# Recognizing a Dehydratase Surface: A Three-Helix Minibinder Examined Swap by Swap

Target, a 3-hydroxyacyl-ACP dehydratase from Bacteroidota (possibly one domain of it): MTLINDLFEIMENSGNESSLTATIKLHPGHIIYKGHFPGHPVTPGVIQVQIVQELLENQLKRKLNLIEMPDCKFLKVLNPAEVKQLTVSIEYAGKDDLLNVKAIGKNDSGIFFKLSAVYHK

Starting binder, a 63-residue minibinder: QSELERLVYDYFIGAYEGRTKDWVKRHKLYNKLIDEGYSYEEVMKKVKEKARELAEEELKRRQ

Predicted starting complex, target first:
């Protein structure tokens, strides 16, 4: 069960061997928003973390296992009814079996999240 | 109660940045529940319950 093409869809993406930028559209009618909160849908932090992982897995064509998150900040509430599109920029570098990642989710109004993570490939 | 509920909200949306180590545990809980076939409704309930546990721990530390 994945969020890509369910909770969100990729509108545009680009990338190379060390970076990925995706513009995504969240679906405010998705079941994860039920009860969270009437008139004020809120994307949970754990879902934003999962979005980053799924975008990266889509780019790399492989499953990843999160093992470390040295930094994770949620700076603005991600309301899918108010945020038409979100740009997720991911920079990553491989080392042995580890992948070091930095990600930012933003739009014209500002930054919604910033995180750094280490995945096992 | 109102302080507790505010903290639960903050943990649920991720606004409380001082507890970054908990994100690996919370993410692993999410993936475990998905892998075990739980519905999104059930997963979100558990995610909110975890947020409440963290909020309660934080209130205890503040006392």

Enzymes of this family act in fatty acid synthesis. The starting binder was modelled with three helices against a largely nonpolar surface. Helix 1 placed Tyr9, Phe12 and Ile13 over the target loop running from His36 to Pro44. Helix 2 set Trp23 in a pocket formed by the target's Gly45, Val46, Met69, Cys72 and Phe74, with Val24, His27 and Tyr30 alongside. Helix 3 brought Tyr40 to the target's N-terminus and Ile31–Ile32, and Met44 to Ile32 and Ile47.

Structures and binding changes alike were computed, not measured: each change reflects how a structure prediction model scored that variant's interface. Each variant was built on the best design so far, called the baseline.

## 1. Asn31→Asp

In our computational screen, Asn31→Asp was predicted to leave binding about unchanged. Asn31, on helix 2, sat at the interface edge, only grazing the target's Gln50. Asp31 did the same. The swap added a negative charge, but with so little contact there was probably little for it to alter. The baseline stayed as it was.

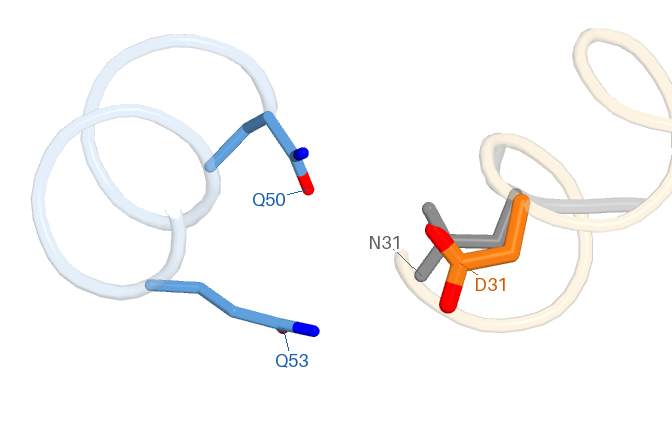
Asn31→Asp near target residues Gln50 and Gln53, with the old side chain gray, the new one orange and the target's residues blue. Here and below, any dashes link polar atoms that lie close in one sampled model; the text goes by what most predictions agree on, which may be fewer bonds.

## 2. Ile13→Thr

With Ile13→Thr in place, predicted binding rose. On helix 1, Ile13 had rested against the target's Val42, and the smaller Thr13 kept that contact. The neighboring Phe12 also gained contact with Val42. Threonine retains a methyl group, which may be enough for this spot while leaving its neighbor more room. Thr13 was carried into the new baseline.

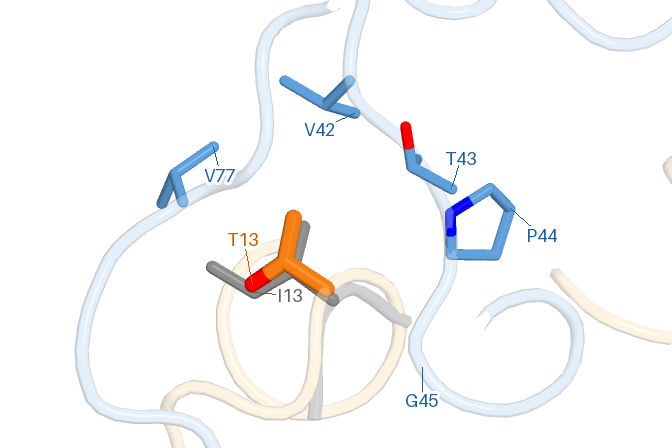
Ile13→Thr beside target residues Val42, Thr43, Pro44, Gly45 and Val77.

## 3. Trp23→Ile with Met44→Arg

Flag on Trp23→Ile plus Met44→Arg: possible large affinity loss, by prediction. Trp23 had filled the helix 2 pocket against the target's Gly45, Val46, Cys72 and Phe74; Met44, on helix 3, had covered Ile32, His36 and Ile47. The model placed neither replacement reliably. One swap removed a large aromatic ring and the other put a charge among nonpolar residues, so either could have contributed. The baseline was kept.

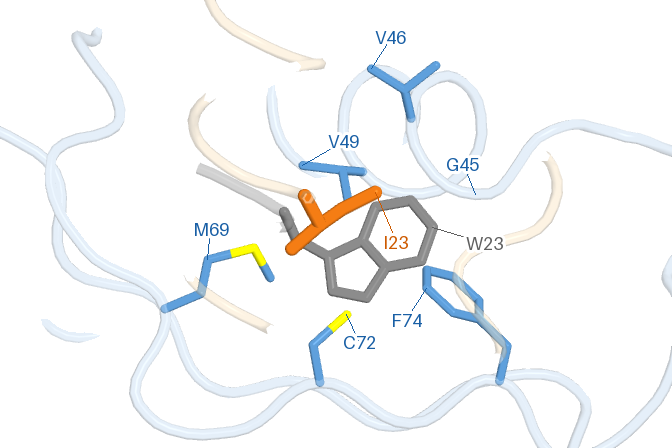
Trp23→Ile near target residues Gly45, Val46, Val49, Met69, Cys72 and Phe74.

## 4. Tyr9→Trp

Tyr9→Trp on the binder: predicted binding far down vs. the baseline. Tyr9, on helix 1, had lain against the target's Phe37 and Val42 and hydrogen-bonded to His40. Trp9 held on to Phe37 and reached Val77, but lost Val42 and the hydrogen bond. Phe12 also lost its contact with Val42. The larger ring apparently did not make up for the missing phenol. Tyr9 was retained.

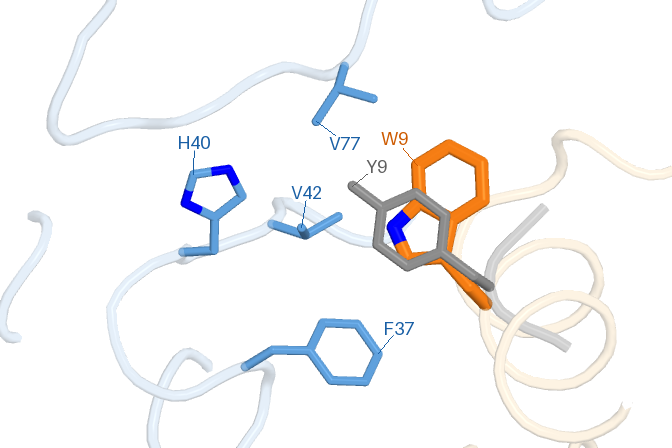
Tyr9→Trp near target residues Phe37, His40, Val42 and Val77.

## 5. Tyr9→Met

Variant Tyr9→Met behaved as a severely compromised binder in the predictions. Met9 still touched the target's Phe37, but the contact with Val42 and the hydrogen bond to His40 were gone. Phe12 lost its contacts with both Phe37 and Val42. Methionine is nonpolar but has neither ring nor hydroxyl, a plausible reason for the loss. The baseline again kept Tyr9.

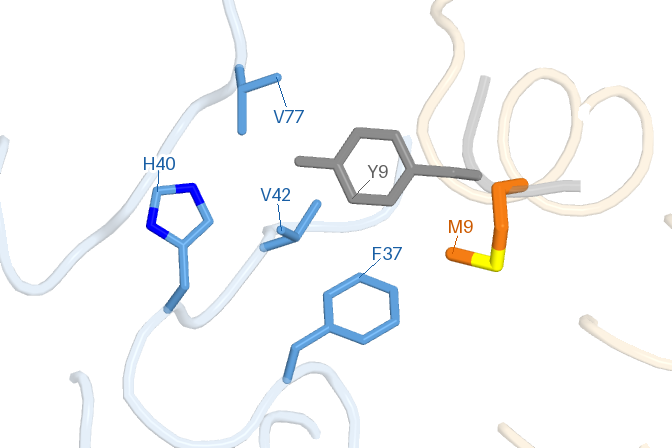
Tyr9→Met near target residues Phe37, His40, Val42 and Val77.

## 6. Thr13→Tyr with Glu41→Tyr

In our computational screen, Thr13→Tyr with Glu41→Tyr was predicted to weaken binding greatly. Thr13 had touched the target's Val42 from helix 1. Glu41, on helix 3, had lain against Ile31 and formed a salt bridge with the target's Lys34. Neither tyrosine could be placed with confidence. Bulk at 13 and the lost negative charge at 41 are both possible causes, which this pair cannot separate. Neither swap was kept.

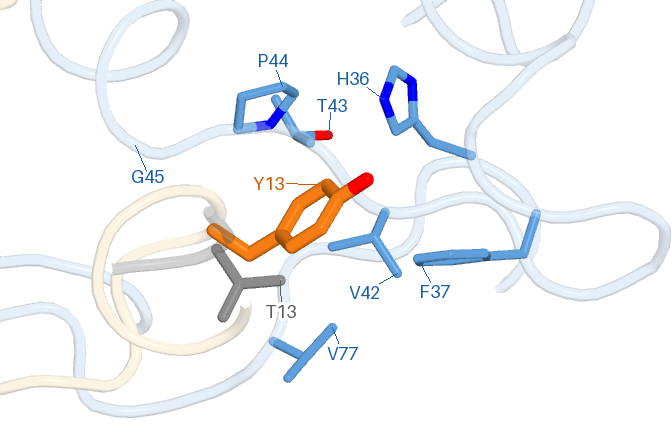
Thr13→Tyr near target residues His36, Phe37, Val42, Thr43, Pro44, Gly45 and Val77.

## 7. Gly14→Arg with Lys28→Pro

With Gly14→Arg and Lys28→Pro in place, predicted binding fell sharply. Gly14, in the loop after helix 1, had skimmed the target's Gly45 and Phe74; Lys28, on helix 2, had skimmed Leu66. Neither new residue had a trustworthy position. Arginine is far bulkier than glycine, and proline tends to disrupt helices, so either swap might have been responsible. The baseline stood.

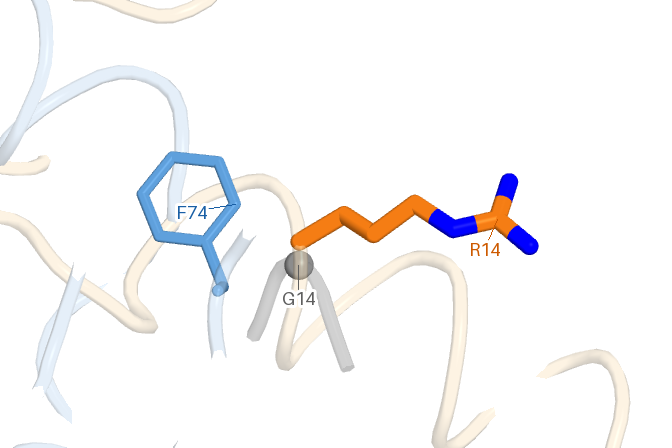
Gly14→Arg near target residue Phe74, with the variant laid onto the earlier design's pose.

## 8. Ile34→Arg

Flag on Ile34→Arg: possible affinity loss, according to the model. Ile34, near the end of helix 2, had rested on the target's Met1, and Arg34 still did. Elsewhere, His27 lost its hydrogen bond to Gln50 and Thr20 its contact with Cys72, while Thr20 and Tyr40 gained hydrogen bonds to the Met69 backbone and Asp6. A charged side chain is probably a poorer partner for nonpolar Met1. Ile34 stayed.

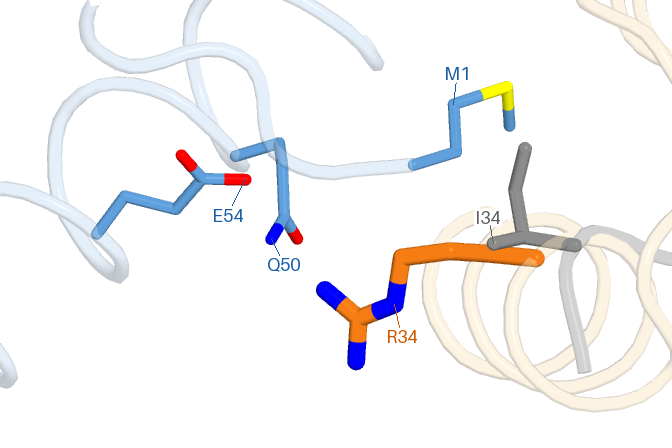
Ile34→Arg near target residues Met1, Gln50 and Glu54.

## 9. Phe12→Lys

Phe12→Lys on the binder: predicted binding far down vs. the baseline. From helix 1, Phe12 had packed among the target's His36, Phe37, Val42 and Pro44, while its backbone hydrogen-bonded to that of Gly45. Lys12 made only glancing contacts, and the backbone bond disappeared. A flexible, charged chain likely suits this nonpolar patch badly. Phe12 remained in the baseline.

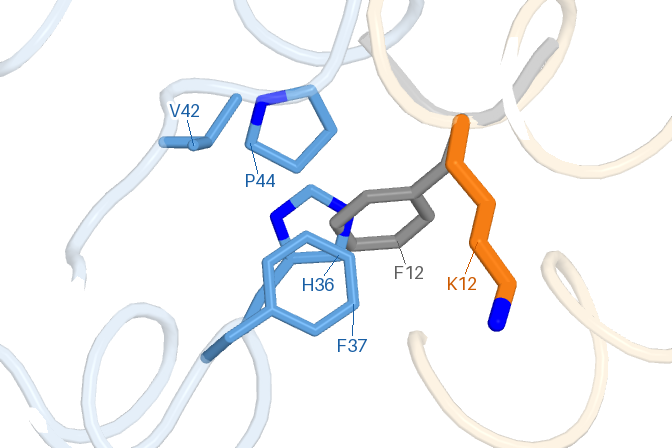
Phe12→Lys near target residues His36, Phe37, Val42 and Pro44.

## 10. His27→Phe with Tyr40→Asp

Variant His27→Phe plus Tyr40→Asp behaved as a severely compromised binder in the predictions. On helix 2, Phe27 kept the contacts with the target's Val49, Gln50 and Leu66 but lost the hydrogen bonds to Gln50 and Gln53. On helix 3, Asp40 gave up Leu3, His30 and Ile32 and brought a negative charge near the target's Asp6. That repulsion may have hurt, though the pair does not isolate it. Both swaps were dropped.

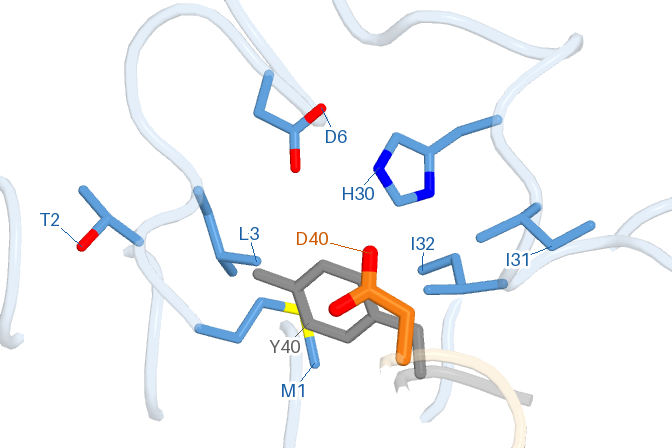
Tyr40→Asp near target residues Met1, Thr2, Leu3, Asp6, His30, Ile31 and Ile32.

## 11. Gly14→Ile

In our computational screen, Gly14→Ile was predicted to weaken binding greatly. Here the loop glycine beside the target's Gly45 and Phe74 changed alone, and Ile14 had no reliable placement. Even an uncharged side chain was poorly tolerated, which suggests that there is little room here. Gly14 was kept.

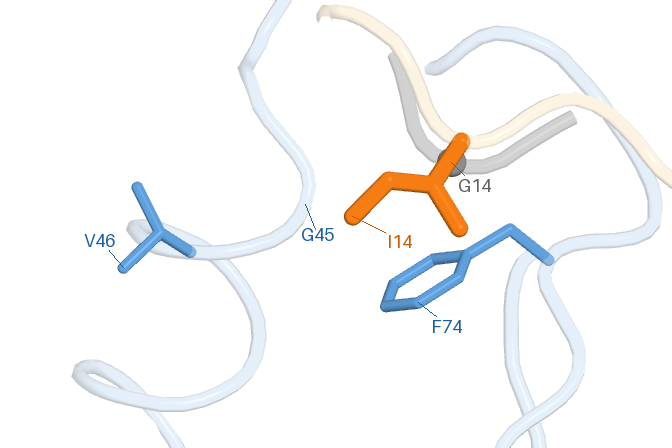
Gly14→Ile near target residues Gly45, Val46 and Phe74.

## 12. Ala15→Thr with His27→Val

With Ala15→Thr and His27→Val in place, predicted binding rose. Ala15, in the loop after helix 1, had only grazed the target's Phe74; Thr15 packed against it. Val27 kept Val49 and Leu66 but gave up contact with Gln50 and the hydrogen bonds to Gln50 and Gln53. Asn31 gained a hydrogen bond to Gln50, and Met44 a contact with Pro44. Valine may suit the nonpolar neighbors better, but the gain cannot be assigned to either swap. Both entered the new baseline.

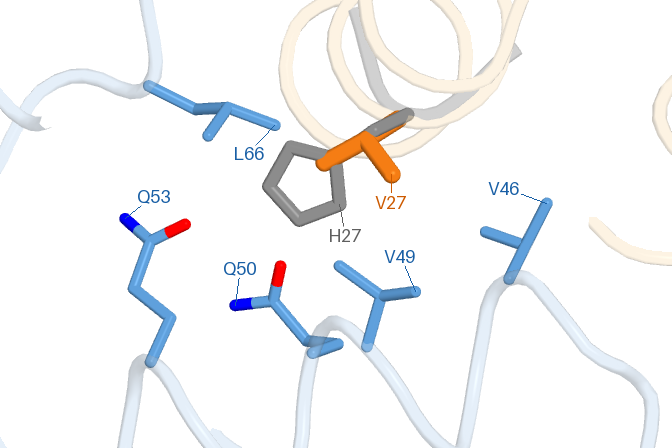
His27→Val near target residues Val46, Val49, Gln50, Gln53 and Leu66.

## 13. Arg26→Leu

Flag on Arg26→Leu: possible affinity loss, by prediction. Arg26, on helix 2, had only brushed the target's Val46, whereas Leu26 packed against it. Meanwhile Tyr9 lost Val42 and Val77, and Phe12 lost Val42. The new nonpolar contact may not have repaid those losses on helix 1. Arg26 stayed.

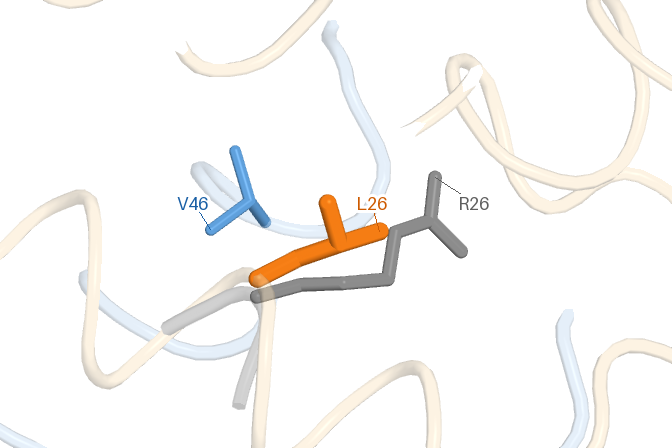
Arg26→Leu near target residue Val46.

## 14. Gly14→Met with Val27→Leu

Gly14→Met plus Val27→Leu on the binder: predicted binding far down vs. the baseline. Gly14 had skimmed the target's Gly45 and Phe74, and Val27 had packed on Val49 and Leu66. Neither replacement was placed with confidence. Bulk at position 14 is a likely contributor, given the result with isoleucine, but the effect of Leu27 remains unresolved. The baseline was unchanged.

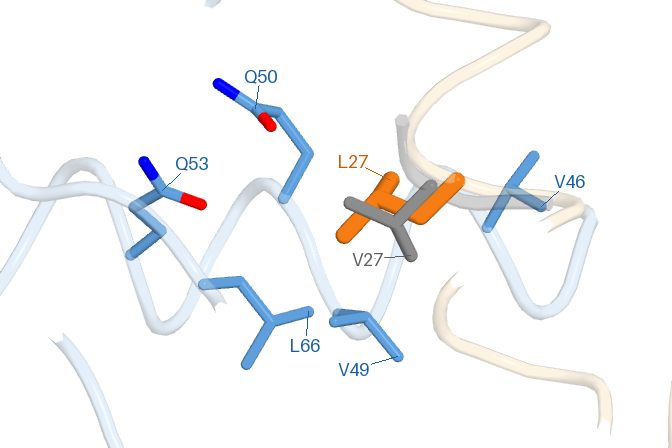
Val27→Leu near target residues Val46, Val49, Gln50, Gln53 and Leu66.

## 15. Trp23→Pro

Variant Trp23→Pro behaved as a severely compromised binder in the predictions. Trp23 had engaged the target's Gly45, Val46, Met69, Cys72 and Phe74; Pro23 reached only Met69 and Cys72. The small ring probably left much of the pocket unfilled. Trp23 was retained.

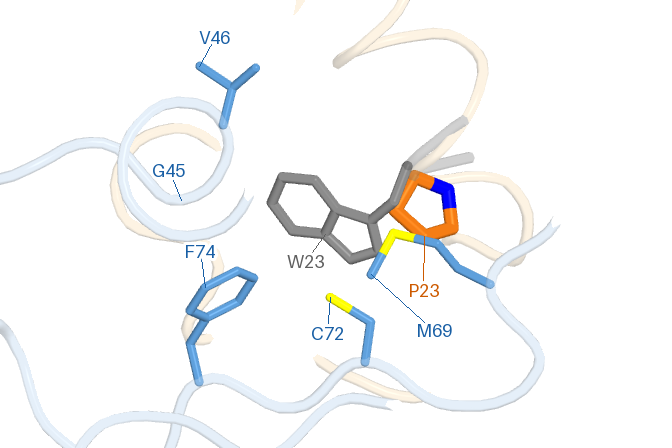
Trp23→Pro near target residues Gly45, Val46, Met69, Cys72 and Phe74.

## 16. Val24→His with Lys48→Ala

In our computational screen, Val24→His with Lys48→Ala was predicted to weaken binding. On helix 2, His24 kept the target's Leu66, Glu68 and Met69 but lost Ile67. On helix 3, Ala48 was too short to keep more than a slight contact with His36. Trp23 also lost Met69. Either swap could have contributed, and neither was adopted.

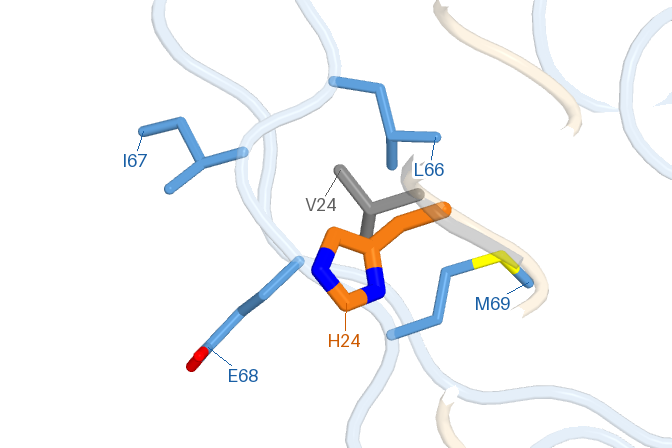
Val24→His near target residues Leu66, Ile67, Glu68 and Met69.

## 17. Phe12→Thr with Ile34→Trp

With Phe12→Thr and Ile34→Trp in place, predicted binding fell sharply. Thr12 kept its backbone hydrogen bond with the target's Gly45 and touched His36, Phe37 and Pro44, but lost Val42. Trp34 still packed on Met1. Losing the aromatic bulk of Phe12 is a plausible cause, though Trp34 may have contributed. The baseline stood.

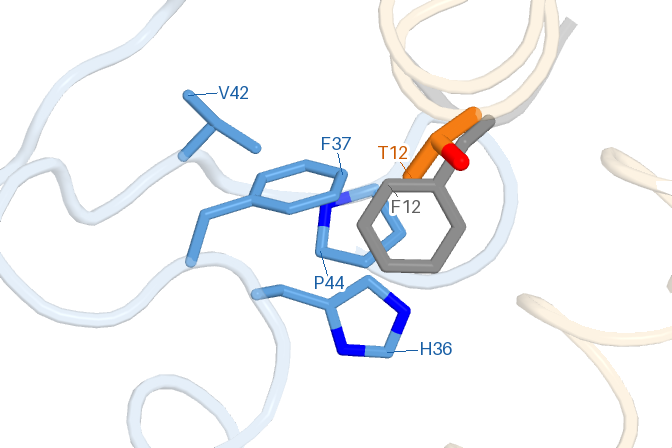
Phe12→Thr near target residues His36, Phe37, Val42 and Pro44.

## 18. Phe12→Met with Tyr40→Gly

Flag on Phe12→Met plus Tyr40→Gly: possible large affinity loss, in the model's estimate. Met12 kept the backbone hydrogen bond with Gly45 but, of its side-chain partners, only Pro44. Gly40, with no side chain, merely grazed Met1. Lost packing at both sites may explain the fall, without showing which mattered more. Both original residues stayed.

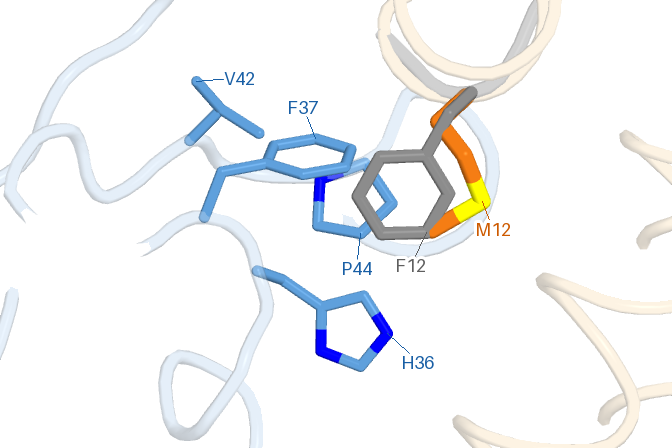
Phe12→Met near target residues His36, Phe37, Val42 and Pro44.

## 19. Tyr40→Asn

Tyr40→Asn on the binder: predicted binding down vs. the baseline. Tyr40 had packed on the target's Met1, Leu3, His30, Ile31 and Ile32 and hydrogen-bonded to the backbone of Thr2. Asn40 kept only Met1. It is polar but smaller and lacks the ring, which probably cost most of the packing. Tyr40 remained.

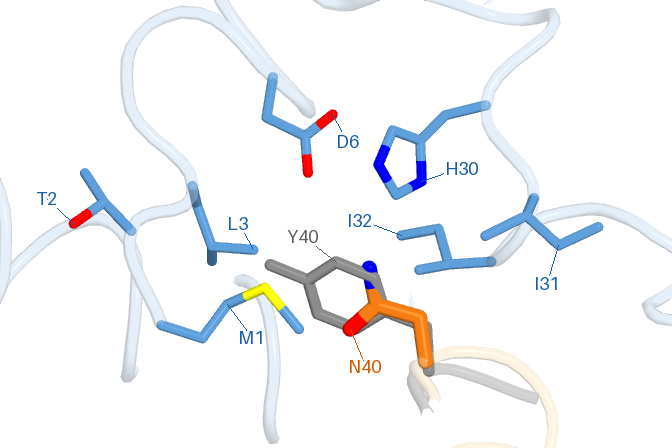
Tyr40→Asn near target residues Met1, Thr2, Leu3, Asp6, His30, Ile31 and Ile32.

## The final design

The best design overall was the baseline set by the twelfth variant, carrying Ile13→Thr, Ala15→Thr and His27→Val. It was predicted to bind better than the start, with a confidently modelled interface.

Final binder: QSELERLVYDYFTGTYEGRTKDWVKRVKLYNKLIDEGYSYEEVMKKVKEKARELAEEELKRRQ

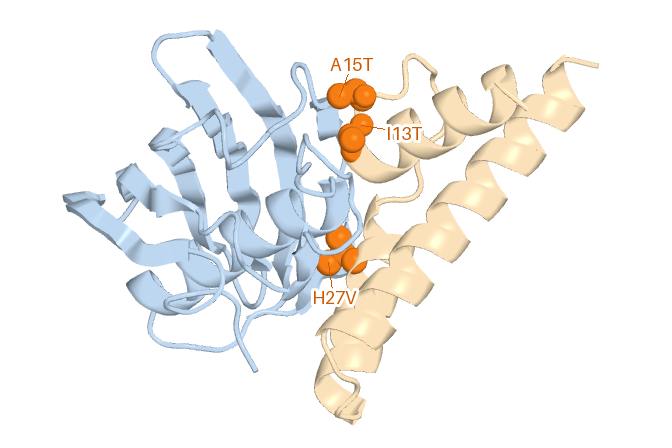
The whole final complex, with the target pale blue, the binder pale orange and the side chains that differ from the start shown as orange spheres.

## What this target wants from a binder

The predictions favor aromatic side chains at the main anchors. Position 9 preferred tyrosine to both tryptophan and methionine, so ring and hydroxyl together seem to suit the surface around Phe37, His40 and Val42. Position 12 favored phenylalanine: lysine alone was much worse, and threonine and methionine failed in pairs even with the backbone hydrogen bond to Gly45 intact. Tryptophan at 23 best filled the pocket around Val46, Cys72 and Phe74. Tyrosine at 40 suited the N-terminus and Ile31–Ile32; asparagine alone was worse, and aspartate and glycine fell in pairs.

Smaller residues were favored between these anchors. Glycine at 14 is best left alone, since isoleucine failed by itself and arginine and methionine failed in pairs. Threonine at 13 outdid isoleucine. Threonine at 15 and valine at 27 helped together, with the credit unresolved. At 34, isoleucine was preferred to arginine against Met1.

The predictions advise against charge in the nonpolar patches, bulk at position 14 and shrinking the aromatic anchors. They also caution that an added contact is no guarantee of a gain: Leu26 packed better on Val46, yet the variant was predicted to bind less well.